The target, a DUF5348 domain-containing protein from Pseudomonadaceae: MLKPGVRYLLIDLDESIPGYLLDNIYYEDGHRCGELKDGTFYYNMIDGITGEPKYPDGRAGHLDGMEIIRVGDGLRFRLEPEDA

The starting binder, an antibody Fv: VH: EVQLQQSGPELVQPGASVKISCKTSGYTFTKNRMHWVKQSHGKSLEWIGGINPRKGEASYKQSFKDKATLTVDKSSSTAYMELNSLTSEDSAVYYCATWGNLYWGQGTLVTVSA VL: DILLTQSPAILSVSPGERVSFSCRASQSVGVYFHWFQQRINGSPRLLIEYASKLISGIPSRFSGSGSGTDFTLTINSVESEDIADYYCQQMLQDPRTFGSGTKLEIK

The two are predicted to dock like this:
Amino acid sequence: MLKPGVRYLLIDLDESIPGYLLDNIYYEDGHRCGELKDGTFYYNMIDGITGEPKYPDGRAGHLDGMEIIRVGDGLRFRLEPEDA
Amino acid sequence: EVQLQQSGPELVQPGASVKISCKTSGYTFTKNRMHWVKQSHGKSLEWIGGINPRKGEASYKQSFKDKATLTVDKSSSTAYMELNSLTSEDSAVYYCATWGNLYWGQGTLVTVSA
Amino acid sequence: DILLTQSPAILSVSPGERVSFSCRASQSVGVYFHWFQQRINGSPRLLIEYASKLISGIPSRFSGSGSGTDFTLTINSVESEDIADYYCQQMLQDPRTFGSGTKLEIK
Repeated sequence: MLKPGVRYLLIDLDESIPGYLLDNIYYEDGHRCGELKDGTFYYNMIDGITGEPKYPDGRAGHLDGMEIIRVGDGLRFRLEPEDA
Repeated sequence: EVQLQQSGPELVQPGASVKISCKTSGYTFTKNRMHWVKQSHGKSLEWIGGINPRKGEASYKQSFKDKATLTVDKSSSTAYMELNSLTSEDSAVYYCATWGNLYWGQGTLVTVSA
Repeated sequence: DILLTQSPAILSVSPGERVSFSCRASQSVGVYFHWFQQRINGSPRLLIEYASKLISGIPSRFSGSGSGTDFTLTINSVESEDIADYYCQQMLQDPRTFGSGTKLEIK
């Protein structure tokens, strides 16, 4: 269960940090890019190459414990509190 | 635009130490793990270790735990690898690499004189 | 440690031919698997990330396939600039490991 008011970094196996969750809202570089709702991770941004939504129905992954599992390729991003 | 610029070649005597730098630019230094890779004359690539630049925490291949020390300086966006107690077996090109090994430094040749 | 076995050690082909590089992992790495090119006197260059995703700027004649333990890099029409050594790498876990490489020669 993610704590209210706590930023959770998304961190891949190579310690890359694309963004963070705060109050179930996903941010990249300060911009709201998606949300975590009912265990489903949504990413609402447009693919800059195709001009189409990167995920047509917004569903980009799901929460499994303290990890987000990306659709398609199953890449894992652990959720870590930013020095809470 | 992303650059990993390594320090120049080293010619050193057995038993000495060397510290190789990897200065980064064009991305946020703390958002990606920095890896170090050895390539001996036989062209084998061998992972030495990696360092989390945000936390300063390093992980090493077991054979390098007593040979290599990885550090970072966040203020200069620079990663370092120190190799100690050098022998001829340490003669190699050493690379830094980041972003899942998308970006590589140009390599640093270390030659340990016989 | 996860052992990566590349085969063959040397591939010798004519320009325009299709060539495939094989790499096998000693245990499943899922899709946490990369392919690299290294030309003489150059740094390794990432070609394919996560088994099949072509890196921006890499020619479309390169492709990757596989998951788990068996992986293939393919060049569908080899060009002279493709003369290089090719390496696989797993990045599922530390220690990260590389295959021993396959040298591509062009007649």

The site comprised an acidic loop from D12 to I17, loop residues D29 and D73, and strands bearing L9, I11, R70, L75, R76, R78 and E80. Unprefixed residues belong to the target, while H: and L: mark the binder's heavy and light chains, each numbered sequentially rather than by an antibody scheme. All structures and binding outcomes here came from a predictive model, and none was measured.

The first candidate, H:R33K + L:Y50W, ranked far worse than the starting design, which remained the parent sequence, the best so far and the base for further mutations. H:R33 in CDR-H1 had lain against D14 and E15, with a main-chain hydrogen bond to D14, and L:Y50 in CDR-L2 had rested on L75. The mutant could not be placed reliably, and blame could not be divided between the shorter cation and the larger ring.

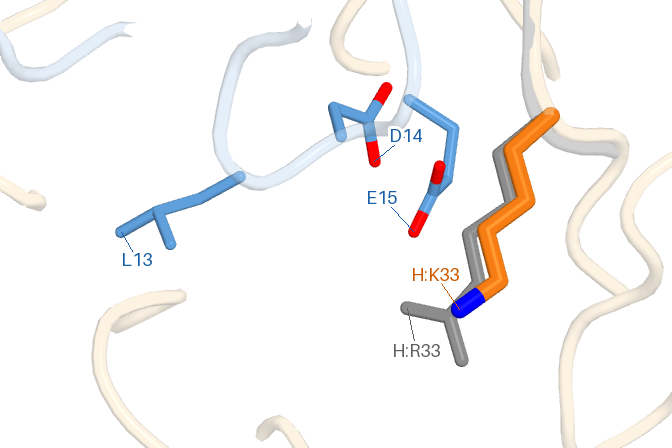
H:R33K laid onto the earlier pose near L13, D14 and E15, with the old side chain gray, the new one orange and target residues blue. Throughout, dashed lines are the polar contacts of just the one model drawn; the text follows the consensus of the predictions, so the two can differ.

H:L102K came out ahead in the prediction and became the parent sequence. Neither leucine nor lysine at this CDR-H3 position kept a steady contact with the target, so the contacts did not explain the gain. Added positive charge may have suited the acidic target from a distance.

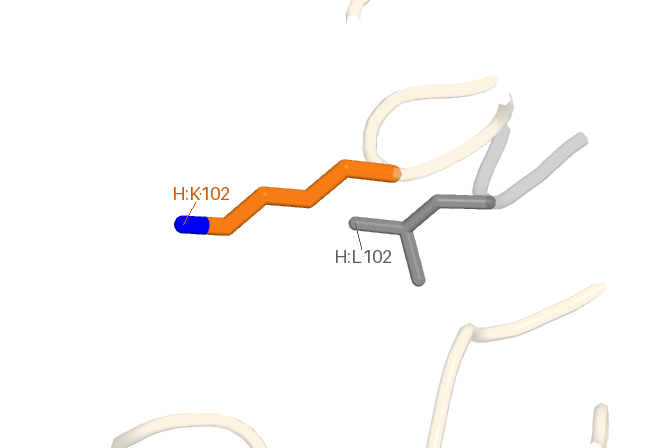
H:L102K, with no target residue close enough to draw.

L:Y50F + L:M91R ranked worse and was dropped. Phenylalanine still lay against L75, but arginine in CDR-L3 only grazed D14, where methionine had fitted closely. An opposite charge nearby thus did not guarantee a salt bridge. Either the looser fit or the missing tyrosine hydroxyl could have been the cost.

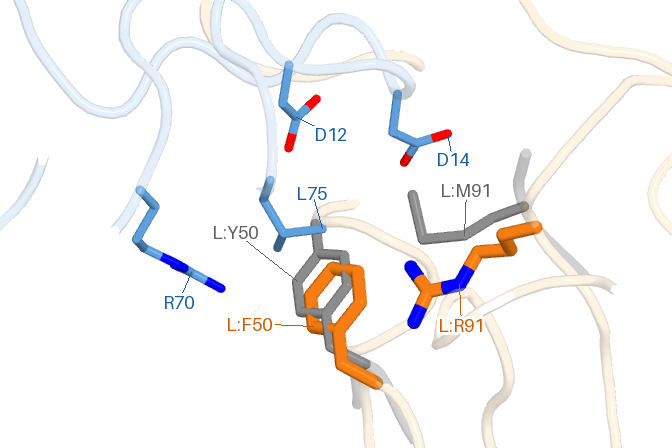
L:Y50F + L:M91R with D12, D14, R70 and L75.

By the model, H:R33K + L:Y50G was far less likely to bind than the parent sequence. No dependable complex emerged. Glycine removed the ring that had covered L75, and lysine again replaced the arginine beside D14 and E15. Two failures sharing H:R33K cast suspicion on it without isolating it.

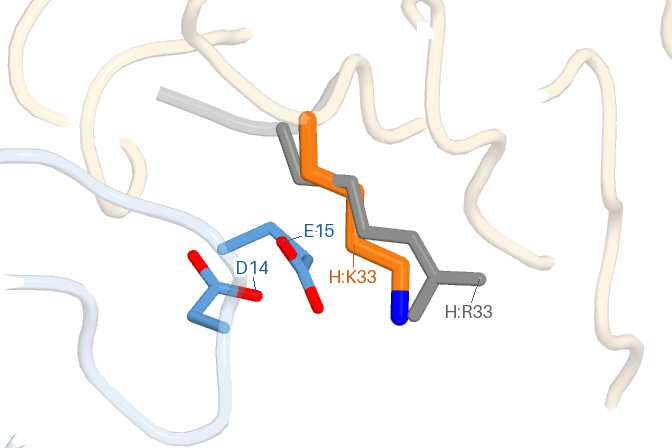
H:R33K beside D14 and E15.

H:R54K was predicted to be very harmful. This CDR-H2 arginine had touched L9 and formed a salt bridge with E80, whereas the lysine candidate had no reliable placement. Since the charge was unchanged, arginine's reach or its flat guanidinium group, with several hydrogen-bond donors, probably mattered.

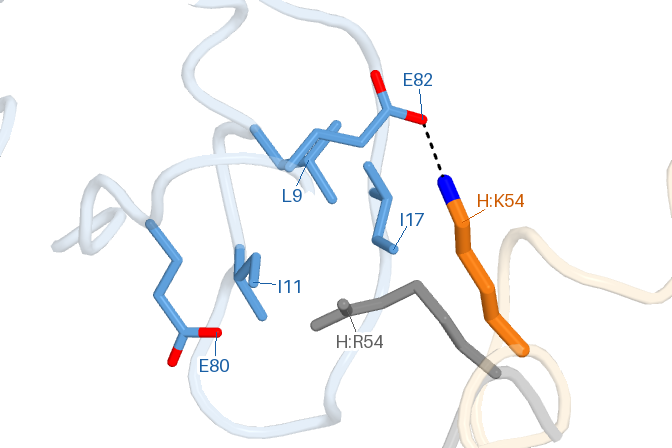
H:R54K among L9, I11, I17, E80 and E82.

H:H35R + L:Y32F came out far behind, with its position on the target uncertain. H:H35 had hydrogen-bonded to D14, while L:Y32 in CDR-L1 had lain across L13 and L75 and hydrogen-bonded to the R76 backbone. Arginine may have crowded D14, and phenylalanine lacked the hydroxyl for the R76 bond, but the two effects were not separated.

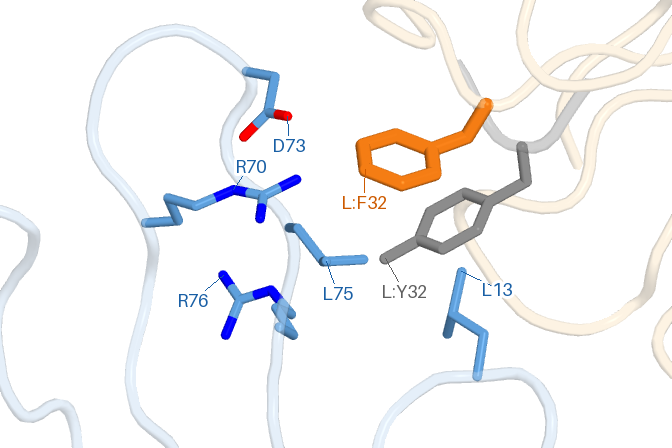
L:Y32F with L13, R70, D73, L75 and R76.

H:G100L ranked worse. The CDR-H3 backbone hydrogen bond to D14 survived, and leucine added side-chain contact with that residue. A likely penalty was that a hydrocarbon shielded a carboxylate from water while offering it no polar partner.

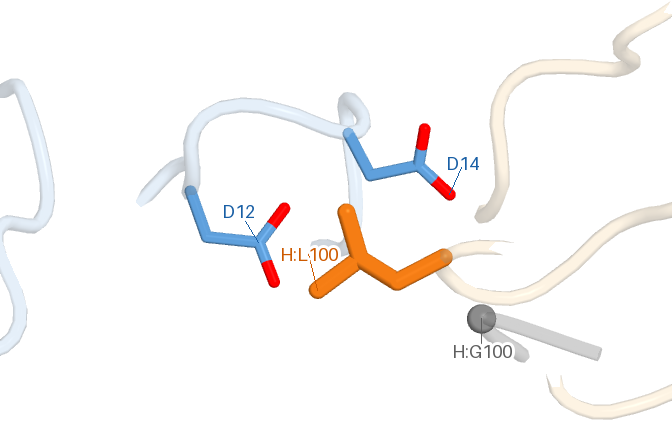
H:G100L next to D12 and D14.

L:L92G made binding less likely, by the model. Both residues at this CDR-L3 position merely brushed L13, so the contacts offered no explanation. Glycine may have made the loop too flexible.

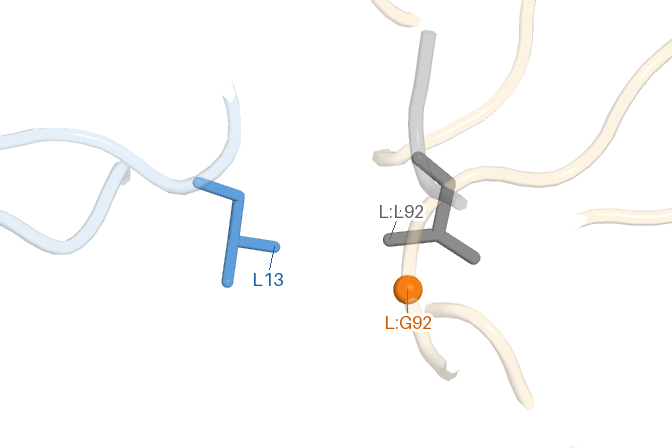
L:L92G near L13.

H:R33S ranked far worse than the parent sequence. Serine was presumably too short to replace arginine's contact with D14 and E15, and the model found no convincing pose. This single mutation showed that losing H:R33 could be enough for a large drop, although lysine was never tested alone.

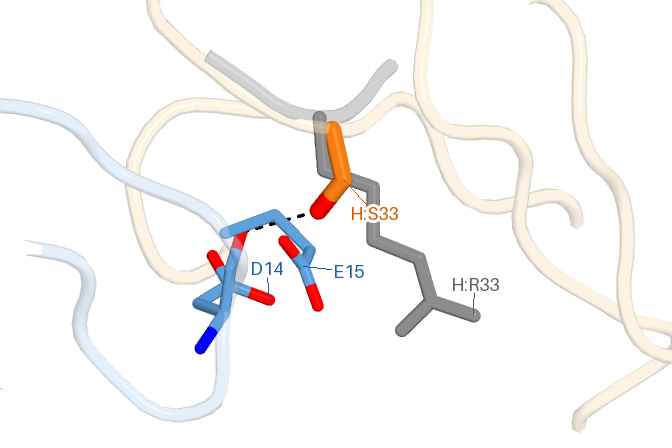
H:R33S with D14 and E15.

L:K53W fell behind in the prediction. The CDR-L2 lysine had formed a salt bridge with D73 while sitting near the like-charged R70, and tryptophan scarcely reached either. The bridge was apparently worth more than relief from the repulsion.

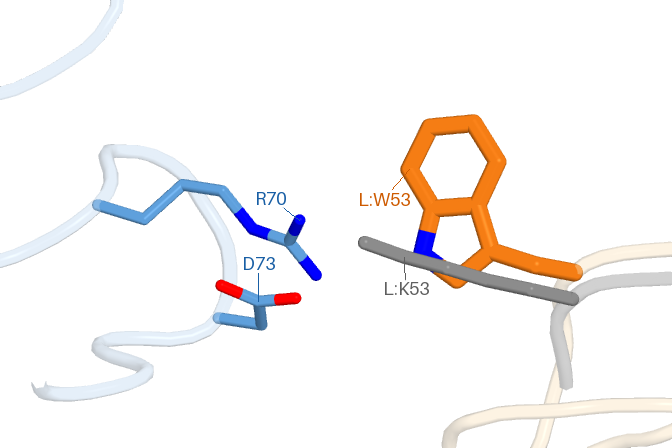
L:K53W beside R70 and D73.

L:R96H was predicted to be harmless, ranking about level, and the parent sequence was kept. The CDR-L3 arginine had bridged to D14 and hydrogen-bonded to the L13 backbone, whereas histidine only skimmed D14. The H:G100 bond to D14 also disappeared, but H:R33 gained a salt bridge with D14, which may have compensated by keeping that acid paired with a cation.

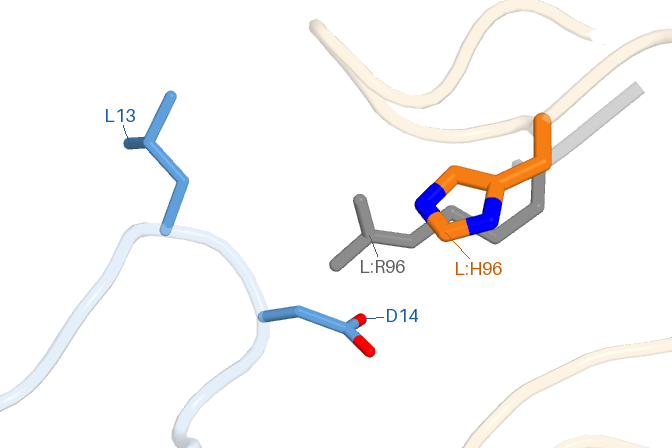
L:R96H with L13 and D14.

H:G100E ranked worse. Glutamate kept the backbone hydrogen bond and pressed against D14, but it brought negative charge close to both D12 and D14. Like leucine, it filled space without complementing the acids, and it probably repelled them as well.

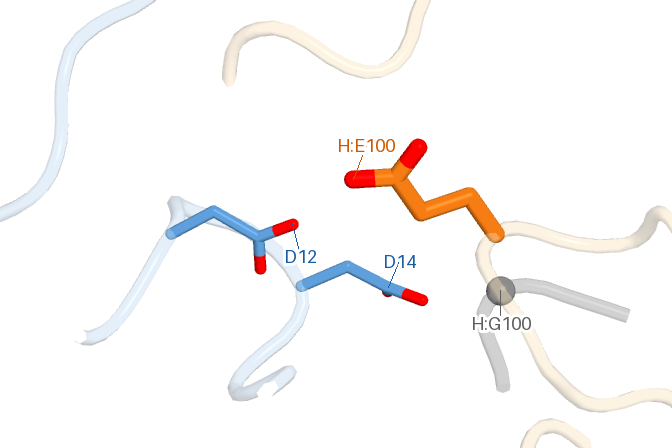
H:G100E near D12 and D14.

H:N32H + L:L92F ranked better, and both mutations joined H:L102K in the parent sequence. Histidine in CDR-H1 preserved asparagine's hydrogen bond to S16, and phenylalanine, like leucine, hardly met L13. Elsewhere, H:R33 gained a salt bridge with D14 and H:R54 lost contact with L9. A small shift of the interface may have produced the gain, but neither mutation could be credited alone.

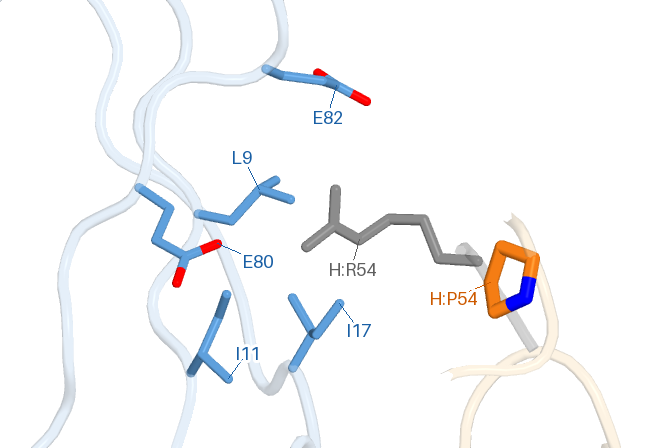
H:R54P with L9, I11, I17, E80 and E82.

Just before that pair was tried, a separate candidate, H:R54P + L:L92M, had ranked far worse than the parent sequence of the time, which carried only H:L102K. It gave no trustworthy pose and was dropped. Proline removed the arginine that had reached L9 and E80 and may have distorted CDR-H2, while L:L92 had only brushed L13. The H:R54K result made the heavy-chain mutation the likelier cause, though methionine was not cleared. Later candidates were built on H:L102K + H:N32H + L:L92F.

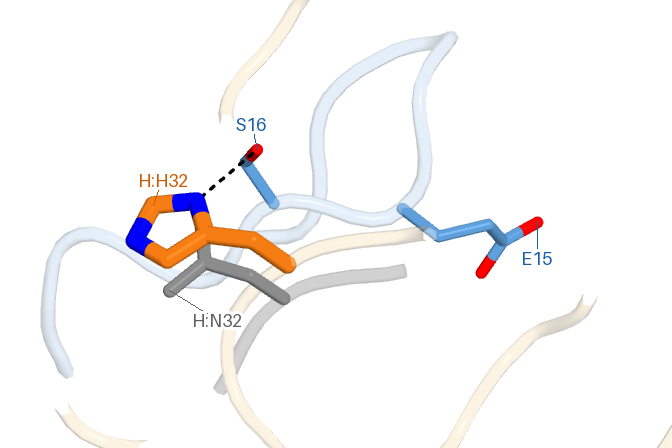
H:N32H beside E15 and S16.

L:V31E was predicted to be harmful relative to that new parent sequence. The CDR-L1 valine had touched both D73 and L75, whereas glutamate kept only the D73 contact and set one negative charge beside another. The H:R33 salt bridge with D14 was lost too, suggesting that the disturbance spread.

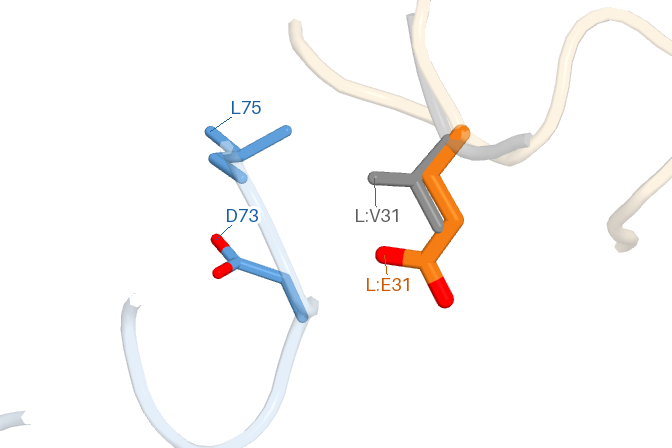
L:V31E with D73 and L75.

H:G100R came out ahead and was carried forward. Arginine gave up glycine's backbone hydrogen bond but formed a salt bridge with D12, lay along D14 and hydrogen-bonded to S16. H:R54 also regained L9, while L:V31 lost L75. Set against leucine and glutamate, the result suggested that a side chain here paid off when it supplied positive charge and hydrogen-bond donors.

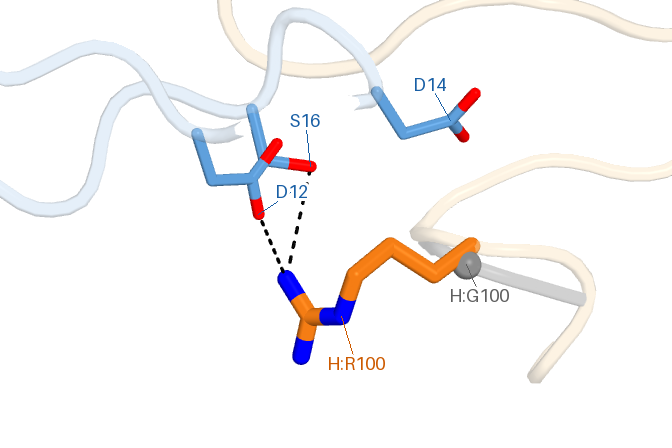
H:G100R with D12, D14 and S16.

The best design overall, H:N32H + H:G100R + H:L102K + L:L92F, ranked far better than the start and had a confidently predicted interface: VH: EVQLQQSGPELVQPGASVKISCKTSGYTFTKHRMHWVKQSHGKSLEWIGGINPRKGEASYKQSFKDKATLTVDKSSSTAYMELNSLTSEDSAVYYCATWRNKYWGQGTLVTVSA VL: DILLTQSPAILSVSPGERVSFSCRASQSVGVYFHWFQQRINGSPRLLIEYASKLISGIPSRFSGSGSGTDFTLTINSVESEDIADYYCQQMFQDPRTFGSGTKLEIK

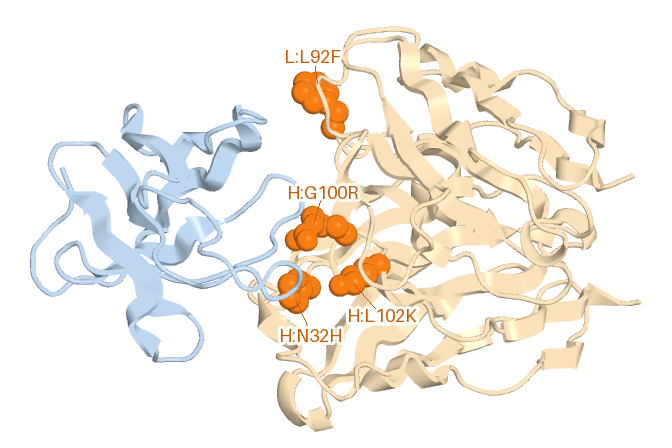
The whole final complex, with the target pale blue, the binder pale orange and the mutated side chains as orange spheres.

The predictions favored a binder that surrounded the acidic loop with cations and hydrogen-bond donors: H:R100 at D12 and S16, and H:R33, H:H35 and L:R96 at D14, although L:R96 tolerated histidine. H:H32 and H:N52 added hydrogen bonds to S16 and E15. Further out, the model preferred arginine over lysine at H:54 facing E80, and lysine over tryptophan at L:53 facing D73, while H:K31 and H:K55 bridged to D29 and E80. The rings of L:Y32 and L:Y50 covered the hydrophobic patch of L13 and L75, and lysine at H:102 helped without steady contact.

The predictions disfavored replacing H:R33 or H:R54, adding acids near D12, D14 or D73, putting leucine against D14 from H:100, and trimming L:92 to glycine. Positive charge generally suited this target, but at the interface it seemed to need the right reach and shape as well.